# Mutating a minibinder against a class IV adenylate cyclase

Target, a class IV adenylate cyclase from Planctomycetota: MRNIEFKAELRDLPLARGICAALGAVRVGRFEQTDTYYSVPAGRLKKRECPGEAVEYIRYERPDSAAARPSDFAVFAEGEFLERFGRSEIPVRAIVRKARELFLIENVRIHLDEVEGLGTFLEFEAQVGGGHDERACRAALARLREAFAPALGEPVARSYCDLVEGA

Starting binder, 85 residues: MSKTEEEAEEAAAEVMRLFRKKLRKLSAGDPGVDEAISELVEAVKDMRREFPDSKQVKAVVSYLKSFLEPLSERTKRVAKKFEKK

Computed backbone of the complex, before any changes:
């Protein structure tokens, strides 16, 4: 799976919600997520827990960049994860807790995140495929960044995991 | 938000949760990918029947179509790669 992604600090959460509404982006859920990041030799690996939902493991590759960047990922149920990677303990690197509002507009996921200990952030994730090649995805994110500019702070190159470790 | 809008949002969230649960099979082209697609399609159809005019349904349908269309072709390519192993 491939997304083109962008992350920034969010200065004004209520304004961002208003911009979503003005653009026709629709909220389709609010989730409380606990992500446990593991130390692995290559890429990134995290476990995601949400109250009332099955545990997921997510493996992904994503360059650190303030610009829009690709993310290649795969999601595993706990049983699939244990089967592929065994029962060996993998050292925990960081734990990130957040409340996420998910909005959808066309092939784009918009995340409005309140991250415990770090503040508020916005993410765009444009799904690559079909009539949305990488160039189209980058163009869509550029338009969204322009529309959301009044609510955004600095672009963020690093993962929440990196930010928690550096705090 | 009206009660009907709240119910449509909850139905949309359920479809998005089902999508996440099936994502591994959908992305890797595992055995059962066709069943996973069928389950998502049926869940979307049920949601559309119950909430035919909701913006939540339209947003979810638009997003999943953009995901599923290329996934079918990619699923074939991924399956061929695994057959060579």
């Amino acid at each position: 799976m491939r997304n083109i992604e962008f992350k920034a600090e969010l200065r004004d959460l209520p304004l961002a919600r208003g911009i979503c509404a003005a653009l026709g982006a629709v909220r389709v859920g609010r989730f409380e997520q606990t992500d446990t990041y593991y130390s692995v030799p290559a890429g990134r690996l995290k476990k995601r827990e949400c109250p009332g939902e099955a545990v997921e493991y997510i493996r992904y590759e994503r360059p650190d960049s303030a610009a829009a960047r690709p993310s290649d990922f795969a999601v595993f149920a706990e049983g699939e994860f244990l089967e592929r990677f065994g029962r060996s303990e993998i050292p925990v690197r960081a734990i990130v807790r957040k409340a996420r509002e998910l909005f959808l507009i066309e092939n784009v996921r918009i995340h409005l995140d309140e991250v415990e200990g770090l503040g508020t952030f916005l993410e765009f994730e444009a799904q690559v495929g079909g009539g949305h090649d990488e160039r189209a995805c980058r163009a869509a994110l550029a338009r969204l960044r322009e529309a959301f500019a009044p609510a955004l702070g600095e672009p963020v190159a690093r993962s929440y995991c990196d930010l928690v470790e550096g705090a | 938000m009206s009660k009907t809008e709240e119910e449509a949002e909850e139905a949309a969230a359920e479809v998005m949760r089902l999508f996440r649960k099936k994502l591994r099979k959908l992305s890797a082209g595992d055995p059962g990918v066709d069943e996973a697609i069928s389950e998502l399609v049926e869940a979307v159809k049920d949601m559309r029947r119950e909430f035919p005019d909701s913006k939540q349904v339209k947003a979810v349908v638009s997003y999943l179509k953009s995901f599923l269309e290329p996934l079918s072709e990619r699923t074939k390519r991924v399956a061929k790669k695994f057959e060579k192993k």

The site is mostly strand and loop. It offers nonpolar side chains (Val26, Val28, Phe73, Leu104), charged ones (Arg27, Glu53, Glu56, Arg109) and a polar patch around Asn107 and Gln127. The binder meets it mainly with helices 1 and 3.

Every structure and effect here is predicted, and none rests on a binding measurement. Each mutant is compared with the baseline, the best design so far.

## 1. K21R

In this model, K21R appears to leave the binder no better or worse at binding. Lys21, in helix 1, only grazes target Glu56. Arginine keeps the charge and brushes target Ala54 too, but forms no firm contact.

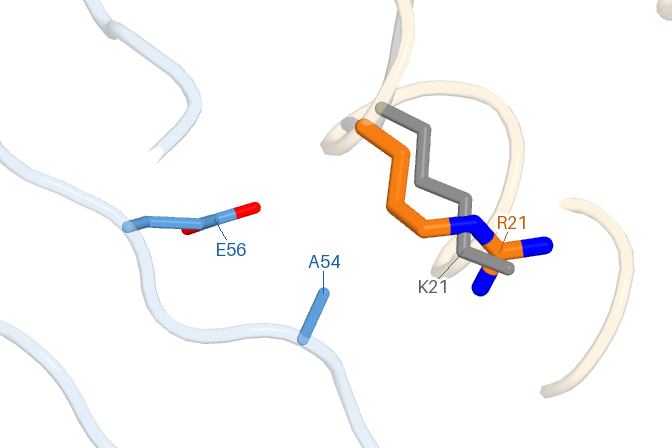
K21R near target Ala54 and Glu56, with the old side chain gray, the new one orange and target residues blue. These views use one predicted model apiece and draw its polar contacts as dashes; the text counts only contacts that most of the models share.

## 2. R17A, K21R, Q56P

Introduce R17A, K21R and Q56P, and what you get is a steep decline in predicted binding. The mutant cannot be placed reliably on the target. Alanine cannot keep Arg17's salt bridge to target Glu53, and proline may strain helix 3 where binder Gln56 rests on target Val26. K21R was neutral alone, so suspicion falls on the other two.

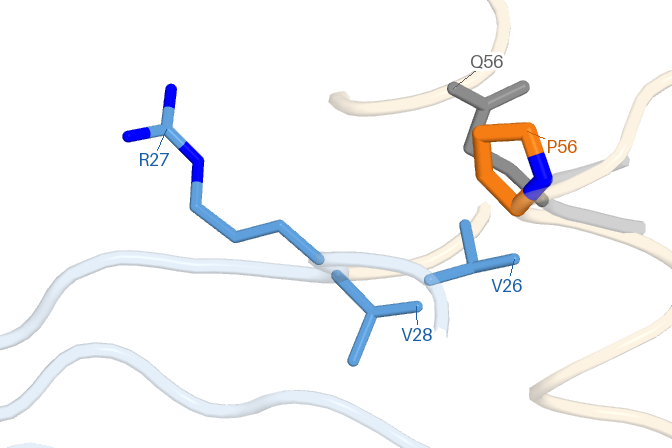
Q56P overlaid on the baseline pose, with target Val26, Arg27 and Val28.

## 3. S27D

Think of S27D as a neutral mutation for predicted binding. Ser27, in a binder loop, lies against target Met1, while aspartate finds no lasting partner. That contact seems dispensable.

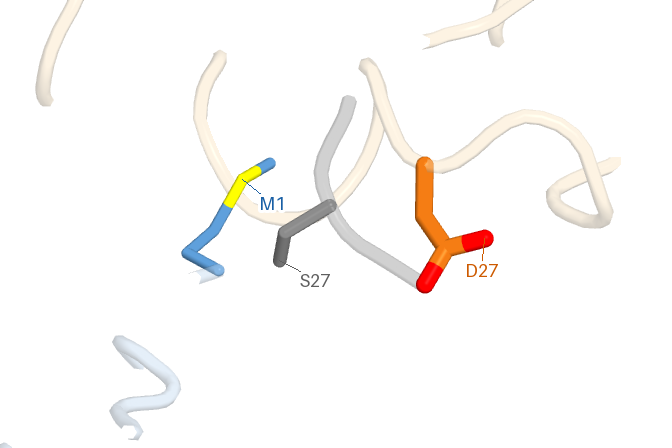
S27D beside target Met1.

## 4. E14R, F19Y, K84R

When introduced together, E14R, F19Y and K84R greatly improve predicted binding. Binder positions 14 and 84 make no stable target contact before or after. Phe19, in helix 1, makes none either, but tyrosine adds a hydroxyl that hydrogen-bonds to target Gln127. Binder Tyr63 now bonds to the same glutamine, while a few packing contacts drop away.

The paired bonds are a plausible source of the gain, though no mutation is isolated. All three enter the baseline.

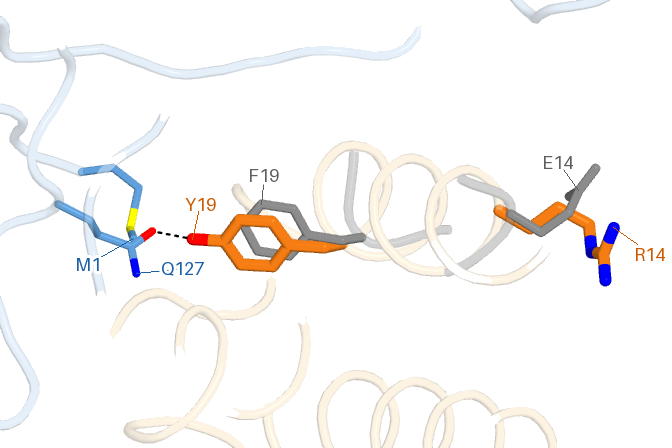
F19Y and E14R, with target Met1 and Gln127.

## 5. Y63F

With Y63F in place, the binder is predicted to underperform the baseline. Phenylalanine, in helix 3, keeps the ring's contacts with target Leu104, Asn107, Val108, Arg109 and Gln127, but cannot hydrogen-bond to Gln127. With that packing preserved, the hydroxyl itself appears to matter.

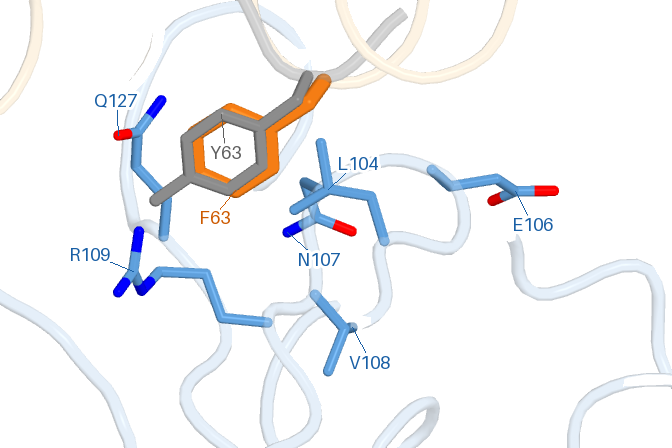
Y63F among target Leu104, Asn107, Val108, Arg109 and Gln127.

## 6. E9R, R24A, Y63I

In this model, E9R, R24A and Y63I appear to leave the binder far worse at binding. No dependable pose emerges. The baseline has salt bridges from binder Glu9 to target Arg27 and from binder Arg24 to target Glu80. The mutations reverse the first charge, remove the second and discard Tyr63's ring and hydroxyl, so any could contribute.

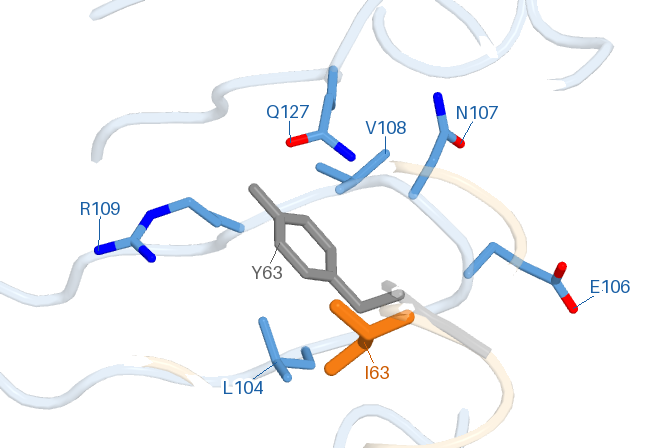
Y63I overlaid on the baseline pose, with target Leu104, Asn107, Arg109 and Gln127.

## 7. A13L

For A13L, the computed binding call is weakened relative to the baseline. Ala13, in helix 1, makes a backbone hydrogen bond with target Val28. Leucine packs against target Val28, Gly29 and Phe31, but that bond disappears, as does the packing of binder Glu9 and Ala12 on Val28. The extra bulk probably disturbs a close fit between helix and strand.

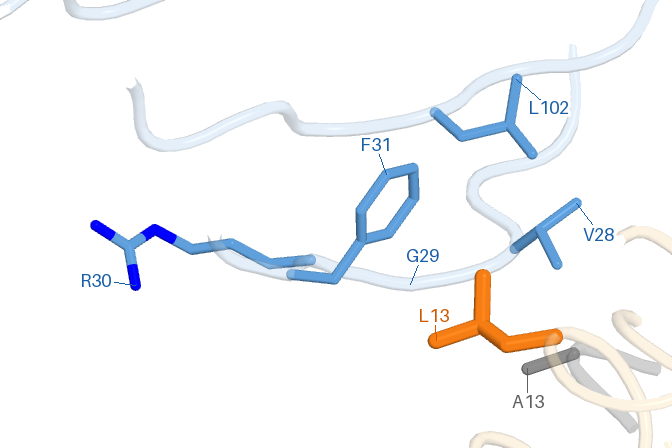
A13L with target Val28, Gly29 and Phe31.

## 8. R17S, R20E, K55S

Introduce R17S, R20E and K55S, and predicted binding falls sharply. Ser17 keeps only a hydrogen bond to target Glu53 in place of a salt bridge. Binder Arg20 bridges to target Glu56 despite lying near target Arg48 and Arg109, whereas Glu20 pairs with Arg109 instead. Ser55 still touches target Val26.

Binder Lys21 picks up Glu53, but Ala13's backbone bond is lost. The new charge pairs seem a poor substitute for the original arrangement, although the mutations cannot be separated.

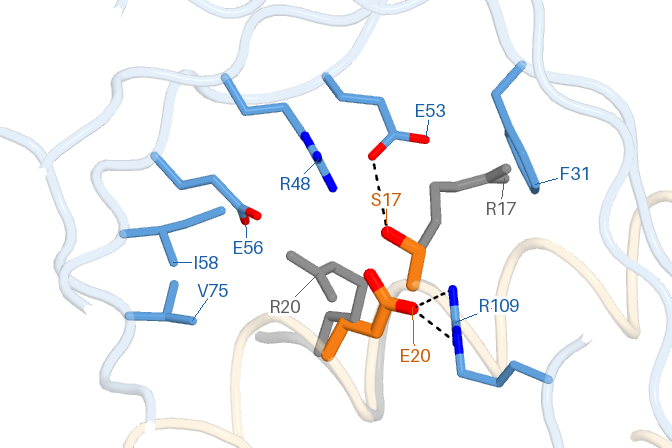
R20E and R17S, with target Arg48, Glu53, Glu56 and Arg109.

## 9. Q56L

Think of Q56L as a predicted downgrade to binding. Binder Gln56 touches target Val26, and leucine reaches Val28 as well, a seemingly good nonpolar match. However, the binder shifts, and its Glu9 loses the salt bridge to target Arg27 and its packing on Val28 and Gly29. New contacts from binder Arg24 apparently do not compensate.

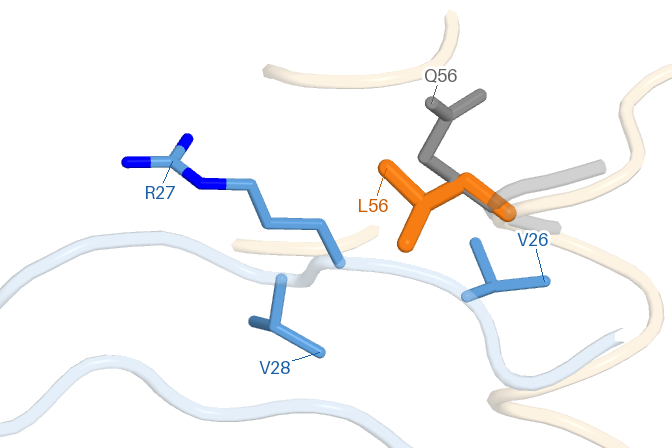
Q56L with target Val26, Arg27 and Val28.

## 10. K55W

When introduced into this binder, K55W severely impairs predicted binding. Lys55, in helix 3, rests on target Val26, while the tryptophan mutant has no credible pose. A rigid indole may fit poorly where a flexible chain lay, but there are no new contacts to confirm this.

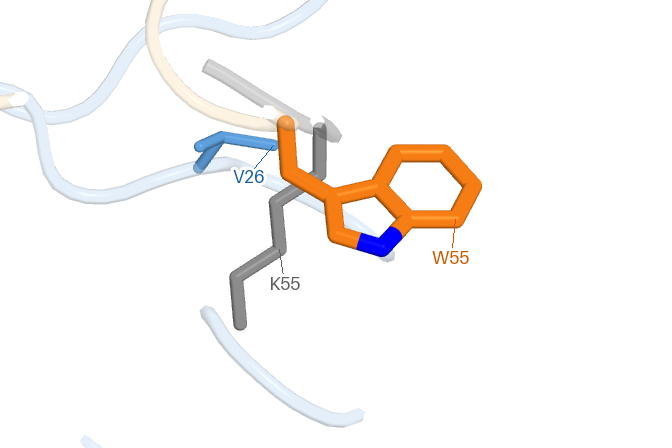
K55W beside target Val26.

## 11. Y19L, Q56P, S66I

With Y19L, Q56P and S66I in place, the binder is predicted to roughly match the baseline. Leu19 has no stable target contact, and both tyrosine bonds to target Gln127 vanish. Pro56 still touches target Val26, so proline is tolerable in this setting. Ser66, in helix 3, barely reaches target Gly130, whereas isoleucine packs against Asn107 and Gly129.

Added packing, here and elsewhere, may offset the lost bonds. None of these mutations is kept.

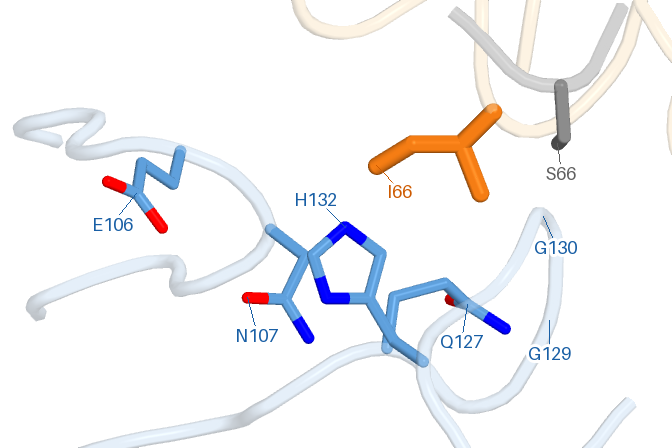
S66I with target Asn107, Gly129 and Gly130.

## 12. A59D, Y63R, S66P

In this model, A59D, Y63R and S66P appear to leave the binder much worse at binding. Its placement becomes uncertain, so explanations rest on the baseline. Aspartate brings charge to Ala59's contact with nonpolar target Val26, arginine replaces Tyr63 beside positive target Arg109, and proline may distort helix 3.

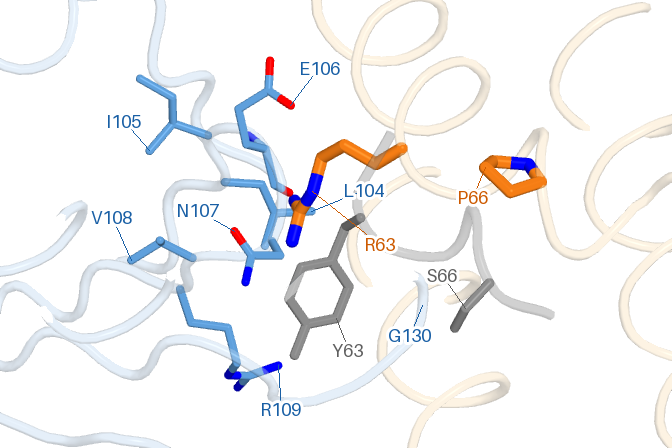
Y63R and S66P overlaid on the baseline pose, with target Leu104, Asn107, Arg109 and Gly130.

## 13. A12V, Q56E, F67Y

For A12V, Q56E and F67Y, the computed binding call is greatly weakened. No convincing complex forms. Valine may crowd Ala12's contact with target Val28, glutamate adds charge beside target Val26, and tyrosine enlarges Phe67, which skims target Met1 and Gln127. The old contacts do not single out a cause.

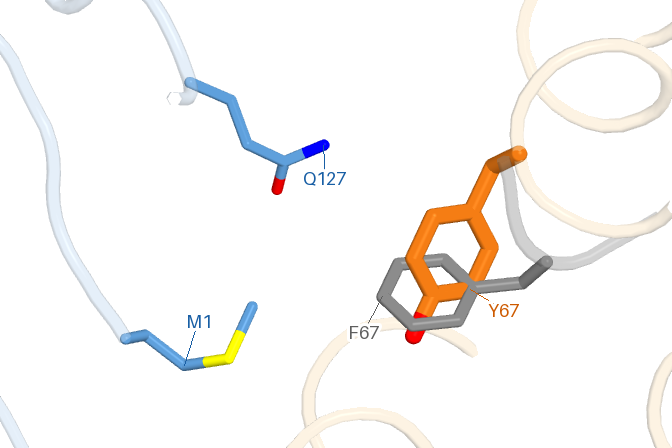
F67Y overlaid on the baseline pose, with target Met1 and Gln127.

## 14. A13I

Introduce A13I and what you get is a decline in predicted binding. Isoleucine only brushes target Val28, the backbone hydrogen bond is lost, and binder Met16 leaves target Leu104. Together with A13L, this suggests that position 13 needs to stay small.

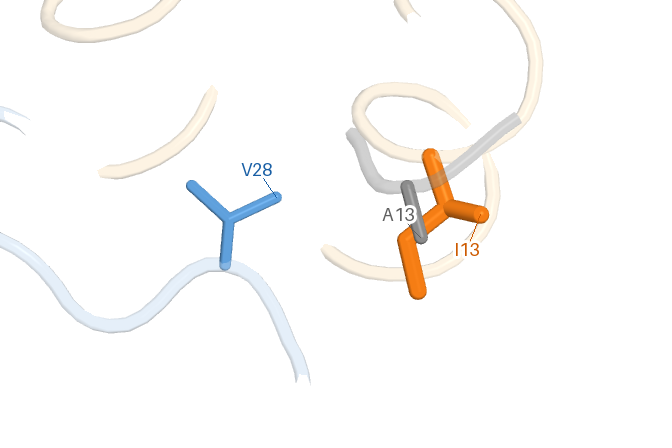
A13I beside target Val28.

## 15. S66M

Think of S66M as an upgrade to predicted binding. Where serine hardly meets target Gly130, methionine packs against target Glu106, Asn107 and His132. Binder Tyr19 also gains packing on target Met1 and Gln127, though binder Ala12 and Gln56 lose their valine contacts. A long, flexible side chain seems well suited to reaching these loops. S66M joins the baseline.

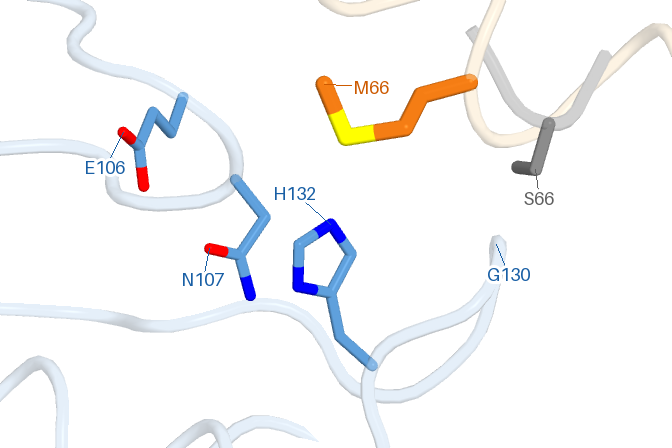
S66M with target Glu106, Asn107, Gly130 and His132.

## 16. K21R

When introduced into the updated binder, K21R has essentially no effect on predicted binding. Arginine now turns lysine's glancing contact with target Glu56 into a salt bridge. Binder Arg20 already pairs with that glutamate in the baseline, which may explain why another bridge adds little. Lys21 stays.

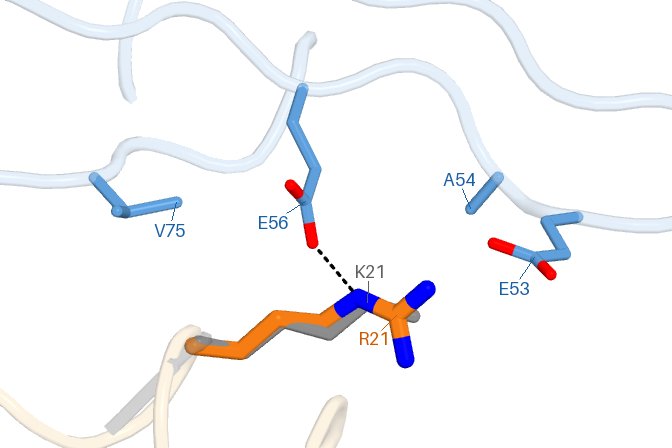
K21R with target Glu53, Ala54, Glu56 and Val75.

## What the target wants

The best design is mutant 15, carrying E14R, F19Y, S66M and K84R. It is predicted to bind far better than the starting design, with a confidently modelled interface.

Final binder: MSKTEEEAEEAAARVMRLYRKKLRKLSAGDPGVDEAISELVEAVKDMRREFPDSKQVKAVVSYLKMFLEPLSERTKRVAKKFERK

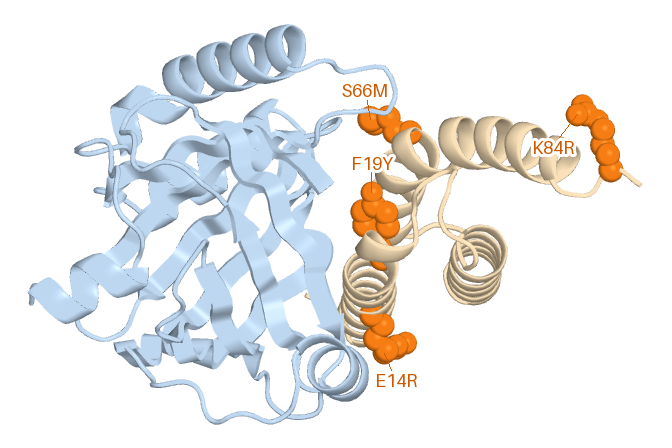
The final complex, with the target pale blue, the binder pale orange and side chains that differ from the start as orange spheres.

The predictions favor tyrosines at binder positions 19 and 63, both hydrogen-bonded to target Gln127, with more direct evidence for Tyr63. They also favor methionine at 66, reaching the loops around target Asn107 and His132. Binder Met16, Leu23 and Phe67 supply further nonpolar packing.

Along helix 1, the favored design pairs binder Glu9 with target Arg27, and binder Arg17, Arg20 and Arg24 with target Glu53, Glu56 and Glu80, respectively. Mutants that remove or reverse these charges fare much worse in the model, though each carries several mutations.

Near target Val26 and Val28, the predictions favor a small residue at binder position 13 and argue against tryptophan at 55 or leucine at 56. Extra nonpolar contact there appears not to pay when it displaces existing interactions. Binder positions 21 and 27 tolerate the substitutions tried, with no predicted gain.